# Shaping a minibinder for a gamma-glutamylcyclotransferase family protein

An arginine sits on a helix of our target, a gamma-glutamylcyclotransferase family protein, directly before an isoleucine and a glutamate. In three consecutive residues, a binder meets a positive charge, a greasy side chain and a negative charge.

Target sequence: MRFYLAYGSNVSIARLGQRIAVAREWVNALIVDRRLAFHKIGQDGSGKCDIPVHAGGVVHGVVYRLPADSLAVLDRIEGVGAGYRRKTLRVRLESGEEVSAETYVATAVDPRRRPFSWYLRHVLEGARAAGFPATYIDALTAIESVRDPDAEREARELSIYHD

Starting minibinder, 65 residues: LPEAFDLYVRQPDGRYVRRRARAADVEEAFPNPAGEKAFLVFRGEPYRAMLDLRTRKAYTTDYDS

The predicted pose of the binder on its target:
Amino acid sequence: MRFYLAYGSNVSIARLGQRIAVAREWVNALIVDRRLAFHKIGQDGSGKCDIPVHAGGVVHGVVYRLPADSLAVLDRIEGVGAGYRRKTLRVRLESGEEVSAETYVATAVDPRRRPFSWYLRHVLEGARAAGFPATYIDALTAIESVRDPDAEREARELSIYHD
Amino acid sequence: LPEAFDLYVRQPDGRYVRRRARAADVEEAFPNPAGEKAFLVFRGEPYRAMLDLRTRKAYTTDYDS
Repeated sequence: MRFYLAYGSNVSIARLGQRIAVAREWVNALIVDRRLAFHKIGQDGSGKCDIPVHAGGVVHGVVYRLPADSLAVLDRIEGVGAGYRRKTLRVRLESGEEVSAETYVATAVDPRRRPFSWYLRHVLEGARAAGFPATYIDALTAIESVRDPDAEREARELSIYHD
Repeated sequence: LPEAFDLYVRQPDGRYVRRRARAADVEEAFPNPAGEKAFLVFRGEPYRAMLDLRTRKAYTTDYDS
């Protein structure tokens, strides 16, 4: 079993379950001295999540306990070697316990990129379902996003939510 | 994995080109536990796709976390 830290769209269990086995064990966590950014280069022209170093910053996330082979599958889905790399971080669980968790950090970034609105929706749905602080969720809603010109992709991505 | 399925490859101009794909074209497949979706890696191709096992349609996907 391995700890996996999700801080972006995979905080949404509904979204993560479309990719790998639905995790049954998860707990809220904090990552200190980093910030949430949407600057990872997407091949679709958008920005995806990253957590660059930022002194004094705090990122909210969820730690899943996954089998090692599930984490290997997630490596393939996230494109390790093609825009993300795996990194082990120390994270603080809600209990106050600190653990080492595997996560994905960007290897190719462009600070002018903006997320597609459906991608931000995944991030927001996850943050709301996990019960992150209202001030953190408010900051997420203020992030500038752009509409995906591929309306069919948007519809497919959002079909897991009830509007 | 179905023997054959429709693969929609997203082009640089934003259009999808539909191709008929075979299970033999797939290097690795990772079905989810519910058996509803499978992430596919294709032999000799740079793209990855998510296959909907119910509809037998797969769309190329981007990497996001």

Every structure and every change in binding here is a computational prediction, unconfirmed by measurement. Each mutant is built on the baseline, the best design so far, and its swaps carry forward only if it becomes the new baseline. Residues are the binder's unless identified as the target's.

## The tail and the central strands

Problem: What do D62→F and D64→P do in the binder's C-terminal tail?

Solution: Predicted affinity falls. Two acids become nonpolar, but neither the start nor this mutant docks reliably, so contacts cannot explain the loss.

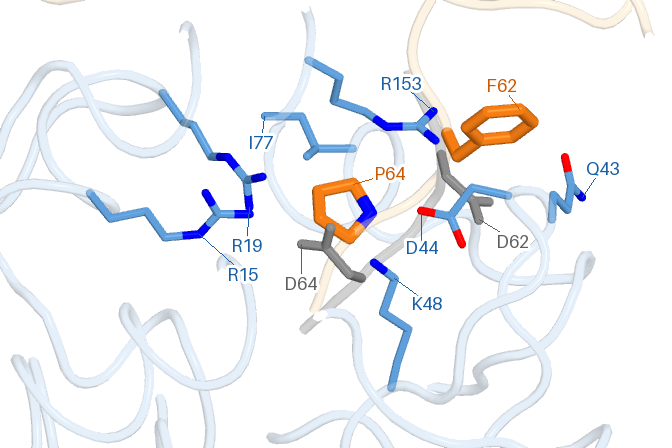
D62→F and D64→P near target R15, R19, D44 and K48, with old side chains gray, new ones orange and target residues blue. These views use one predicted model apiece and draw its polar contacts as dashes; some don't hold up in repeat predictions, and the text doesn't count them.

Problem: How about Y59→Q in strand 6, with D64→Y?

Solution: Computed binding goes down. Again there is no dependable pose to interpret.

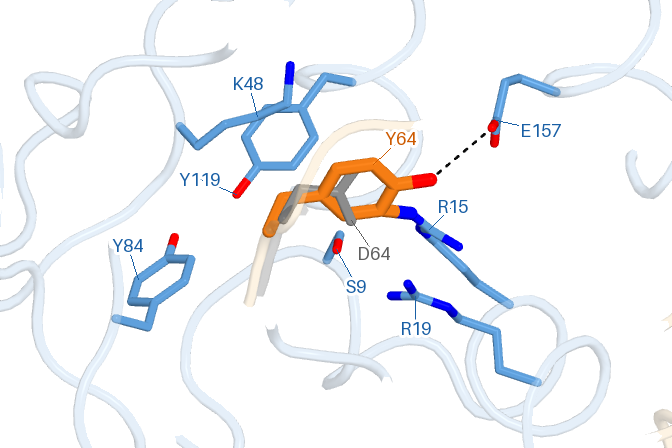
D64→Y near target R15, R19, K48 and Y119.

Problem: What follows from G35→A in a loop and K37→L in strand 4?

Solution: The modelled interface improves greatly, giving a new baseline. The binder now takes a defined position, with L37 resting on target Q18 and A35 grazing target G17 and Q18. Removing a lysine may ease repulsion from this arginine-bearing helix, and alanine may steady the loop, but the effects cannot be separated.

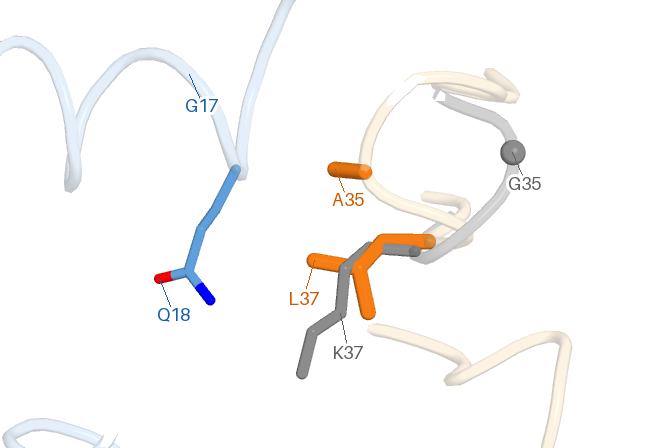
G35→A and K37→L beside target G17 and Q18.

Problem: What if strands 1 and 3 take R10→Y and N32→W?

Solution: Predicted affinity falls sharply, and the docking becomes uncertain. In the baseline, R10 forms a salt bridge with target D150, while N32 hydrogen-bonds to the backbone of target G17 and Q18. Tyrosine lacks the charge, and tryptophan is probably too bulky for asparagine's job.

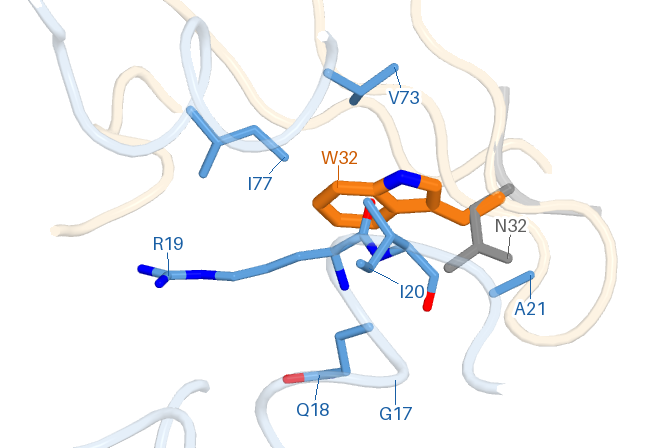
N32→W laid onto the baseline pose, near target G17, Q18 and I20.

Problem: How does R10→E fare with D64→T?

Solution: The pair is computed to be strongly unfavorable. E10 exchanges partners, bridging to target R153 while facing the like charge of target D150. T64 makes hydrogen bonds but gives up salt bridges to target R15, R19 and K48, plausibly the greater cost in such a basic pocket.

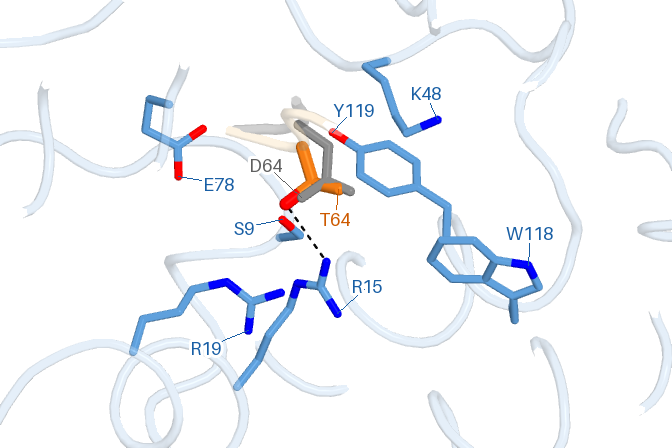
D64→T among target R15, R19, K48 and Y119.

## Around target R76 and target D150

Problem: What comes of V41→F in strand 4 and Y63→F in the tail?

Solution: Computed binding goes up, and both swaps join the baseline. Valine scarcely reaches target R76, whereas F41 lies against it, an arrangement that suits a ring and a flat guanidinium group. F63 keeps its backbone hydrogen bond to target K40 and trades packing on target Q43 for the nonpolar target I77. Either swap could be responsible.

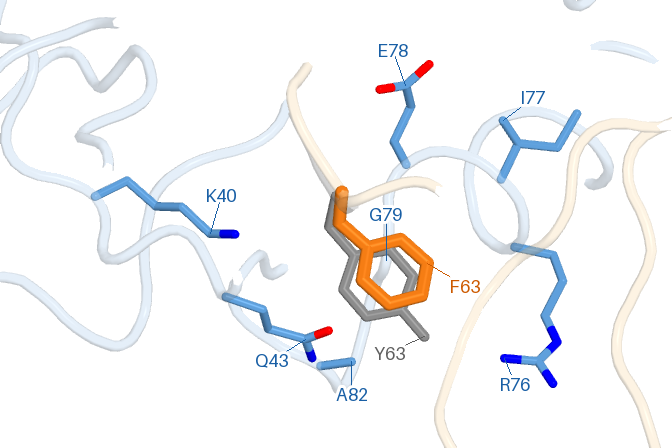
Y63→F beside target K40, Q43, I77 and E78.

Problem: What happens with E28→K in strand 3 and F41→L?

Solution: The modelled interface deteriorates badly, leaving no trustworthy pose. Both original residues engage target R76, so the mutant probably suffers from reversing a salt-bridging charge, removing a ring, or both.

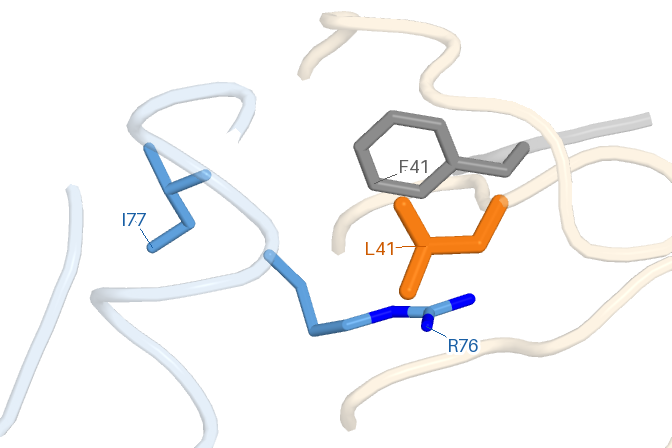
F41→L near target R76 and I77.

Problem: Do R10→K and, in strand 2, Y16→D change the picture?

Solution: Predicted affinity holds about level, and the baseline stays. K10 preserves the salt bridge to target D150. D16 loses tyrosine's hydrogen bonds to target D150 and R156 and puts one acid near another, though new backbone hydrogen bonds elsewhere may compensate.

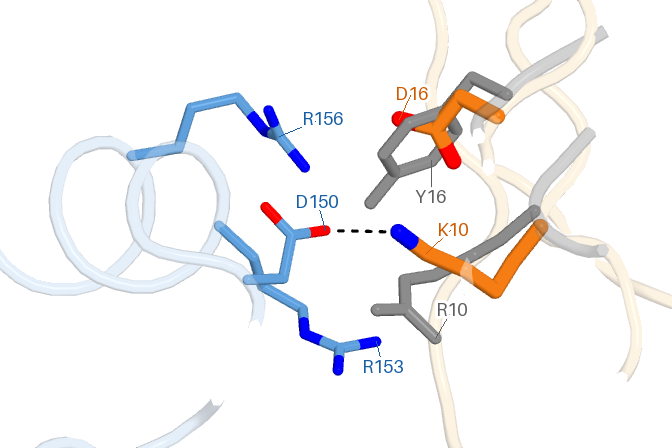
R10→K and Y16→D near target D150, R153 and R156.

Problem: And F39→I in strand 4, with S65→T at the tail's tip?

Solution: Computed binding is essentially unchanged, so neither is kept. Isoleucine covers target R19 and I77 as phenylalanine does. Threonine retains a small hydroxyl side chain and the backbone hydrogen bonds to target S9 and Y119.

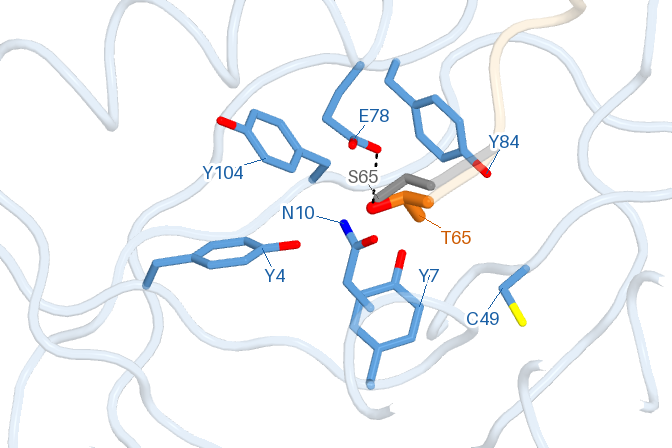
S65→T among target Y7, E78 and Y84.

Problem: Where do Y16→D, L37→F and Y59→A lead?

Solution: This mutant is expected to be a much weaker binder. F37 still meets target Q18, but positions 16 and 59 disengage, and N32 loses its hydrogen bonds to the target backbone. Since Y16→D is tolerated alongside R10→K, suspicion falls on the added bulk at 37 or the loss of Y59's packing against target R156.

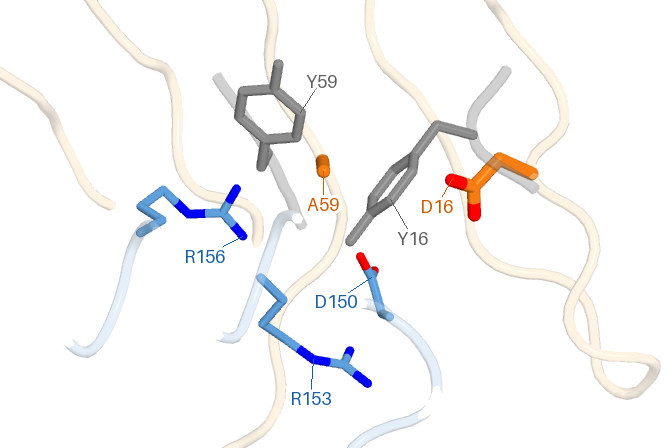
Y16→D and Y59→A near target D150, R153 and R156.

Problem: What does E28→K do together with F39→L?

Solution: Computed binding goes down steeply. K28 abandons target R76, and L39 keeps target I77 but loses target R19. The binder's E27 picks up the salt bridge, apparently without making up the difference, and F30 slips off target R76 and I77.

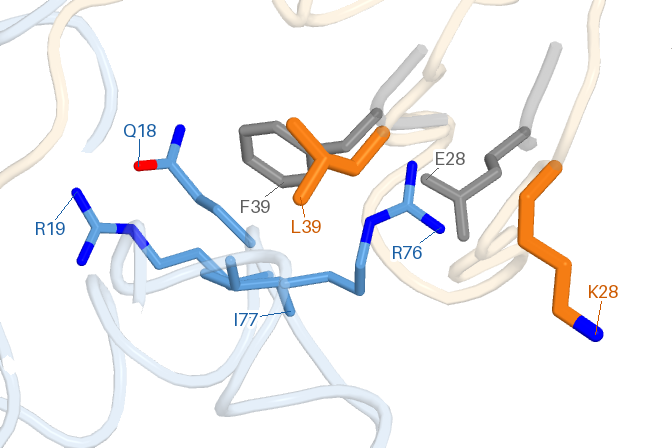
E28→K and F39→L near target R19, R76 and I77.

Problem: How does F41→L combine with Y59→Q?

Solution: Predicted affinity falls a long way, and no reliable pose remains. Each swap removes a ring from a target arginine, R76 and R156 respectively, which suggests that at least one of those pairings matters.

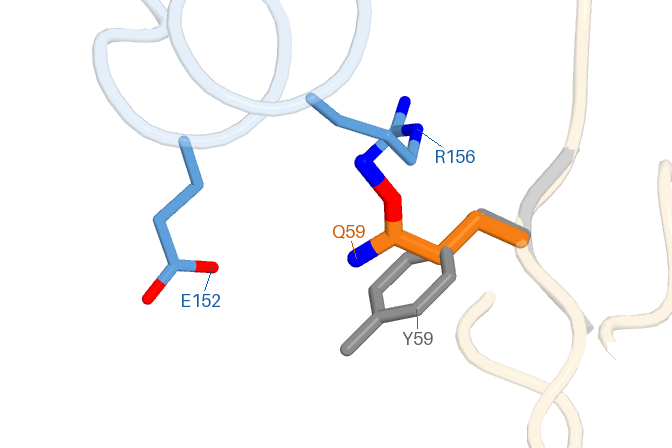
Y59→Q near target E152 and R156.

## Across the binder's strands

Problem: What about F30→Y in strand 3 and M50→W in strand 5?

Solution: The modelled interface improves, and this becomes the baseline. Methionine only brushes target Q18, while the larger tryptophan spans target R19 and I77. Y30 stays on target V73 and R76 but lets go of target I77. Better filling by W50 is a plausible cause, although it is never tested alone.

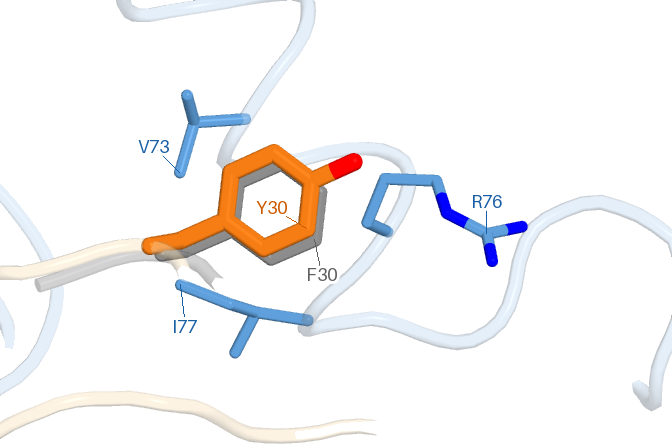
F30→Y beside target V73, R76 and I77.

Problem: What is the effect of Y16→E, the loop swap E45→Q and R48→H in strand 5?

Solution: The trio is computed to be favorable and enters the baseline. E16 forms a salt bridge with target R156 despite the nearby target acids D150 and E152, perhaps because glutamate reaches farther than aspartate. H48 drops a hydrogen bond to target Q43, and position 45 has no lasting contact before or after. The credit cannot be divided among them.

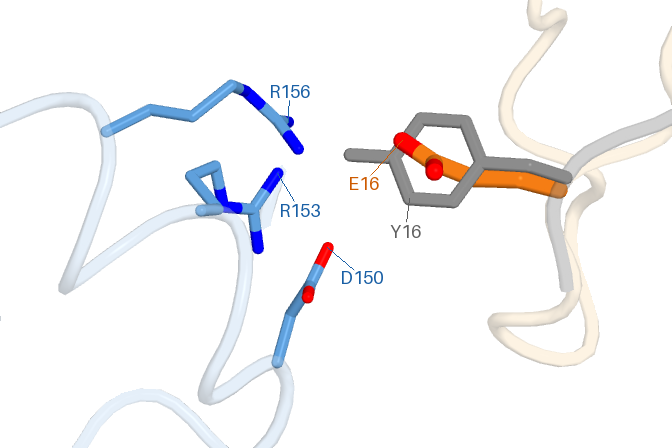
Y16→E near target D150, R153 and R156.

## The tail pocket and the helix bearing target Q18

Problem: How do the loops respond to A35→E, D62→N and S65→R?

Solution: Computed binding goes far down, with no settled docking. In the baseline, A35 touches target Q18, D62 hydrogen-bonds to the backbone of target Q43 and D44, and S65 bonds to target S9, E78 and Y119. Arginine may overfill serine's niche, though any of the three could be at fault.

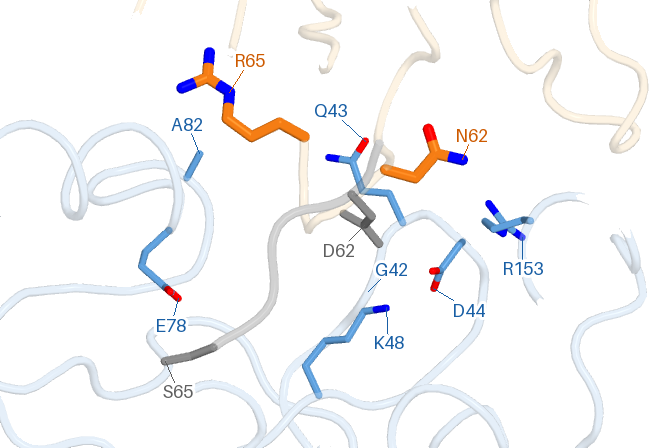
D62→N and S65→R laid onto the baseline pose, near target Q43, D44, K48 and E78.

Problem: What results from L37→D, F39→H and Y59→L?

Solution: The modelled interface deteriorates severely, and the binder's placement is unclear. The original residues lean on target Q18, I77 and R156, respectively. Making the first two polar and removing the third's ring probably weakens that packing.

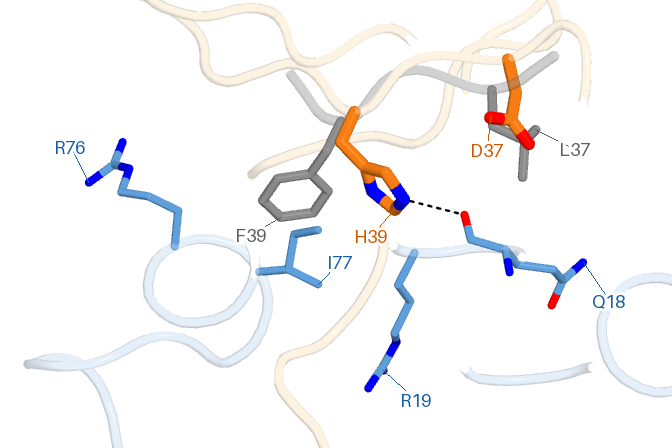
L37→D and F39→H near target Q18, R19 and I77.

Problem: How do F41→R and S65→N fare?

Solution: Predicted affinity falls. R41 still packs against target R76 and hydrogen-bonds to its backbone, but brings two positive charges together. N65 retains the tip's backbone hydrogen bonds, while its side chain switches from target E78 to target Y7. Repulsion at 41 is a reasonable, unproven explanation.

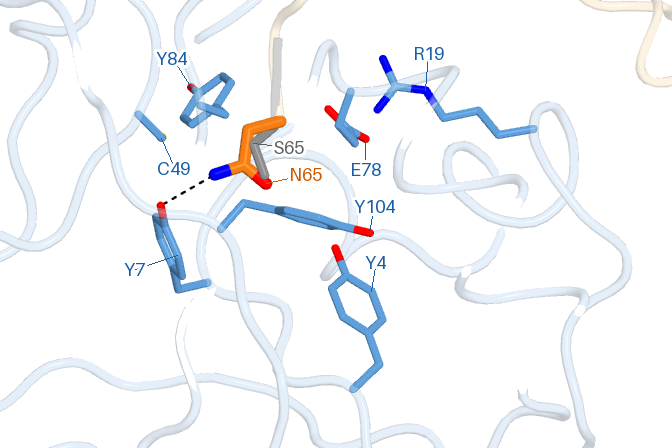
S65→N among target Y7, E78 and Y84.

Problem: What do N32→I and Y59→N bring?

Solution: A much weaker binder is expected. I32 still touches target R19 and I20 but cannot hydrogen-bond to the backbone of target G17 and Q18. N59 gains a hydrogen bond to target R156, which seemingly cannot offset those lost bonds or the missing ring.

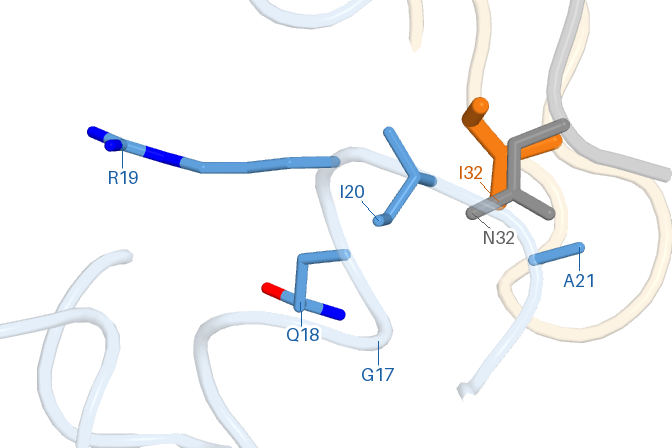
N32→I beside target G17, Q18, R19 and I20.

Problem: What happens with E28→N, F63→M and D64→V?

Solution: The combination is computed to be highly unfavorable, and no pose can be trusted. It removes the acids that pair with target R76, R15 and R19, along with the ring beside target I77. Lost charge pairing probably contributes.

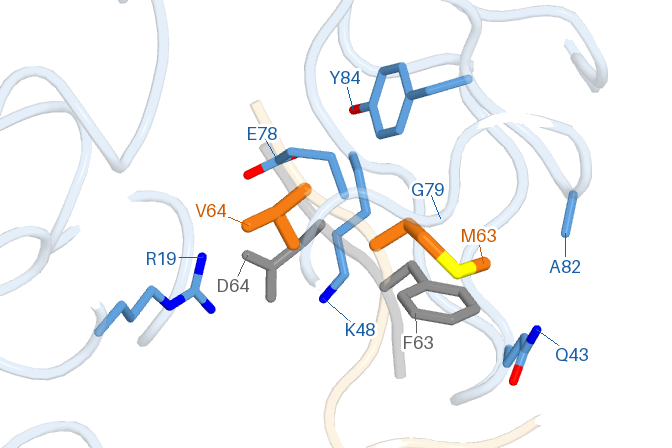
F63→M and D64→V near target R19, K48, E78 and A82.

## The whole interface

The best design is the mutant that adds Y16→E, E45→Q and R48→H to the earlier G35→A, K37→L, V41→F, Y63→F, F30→Y and M50→W. Its predicted binding is far better than the start's, and its interface is modelled with confidence.

Final sequence: LPEAFDLYVRQPDGREVRRRARAADVEEAYPNPAAELAFLFFRGQPYHAWLDLRTRKAYTTDFDS

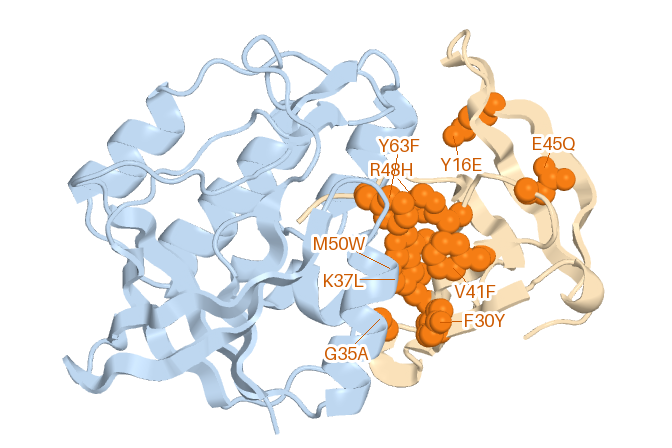
The final complex, with the target pale blue, the binder pale orange and side chains that differ from the start as orange spheres.

The predictions favor a binder that meets this target's arginines with both rings and acids, although swaps made in groups leave each position's role an inference. Y30, F41 and E28 surround target R76, while Y59 and E16 engage target R156. Nonpolar side chains at 39, 50 and 63 cover target I77, and A35 and L37 rest on target Q18.

Among polar contacts, they favor asparagine at 32 and aspartate at 62 to grip the target's backbone, and a positive charge at 10 for target D150. The tail also does best with an acid at 64 for target R15 and R19, and a small hydroxyl side chain at 65. They argue against positive charges at 28 or 41, stripping the rings from 41 or 59, and nonpolar replacements at 32 or 64.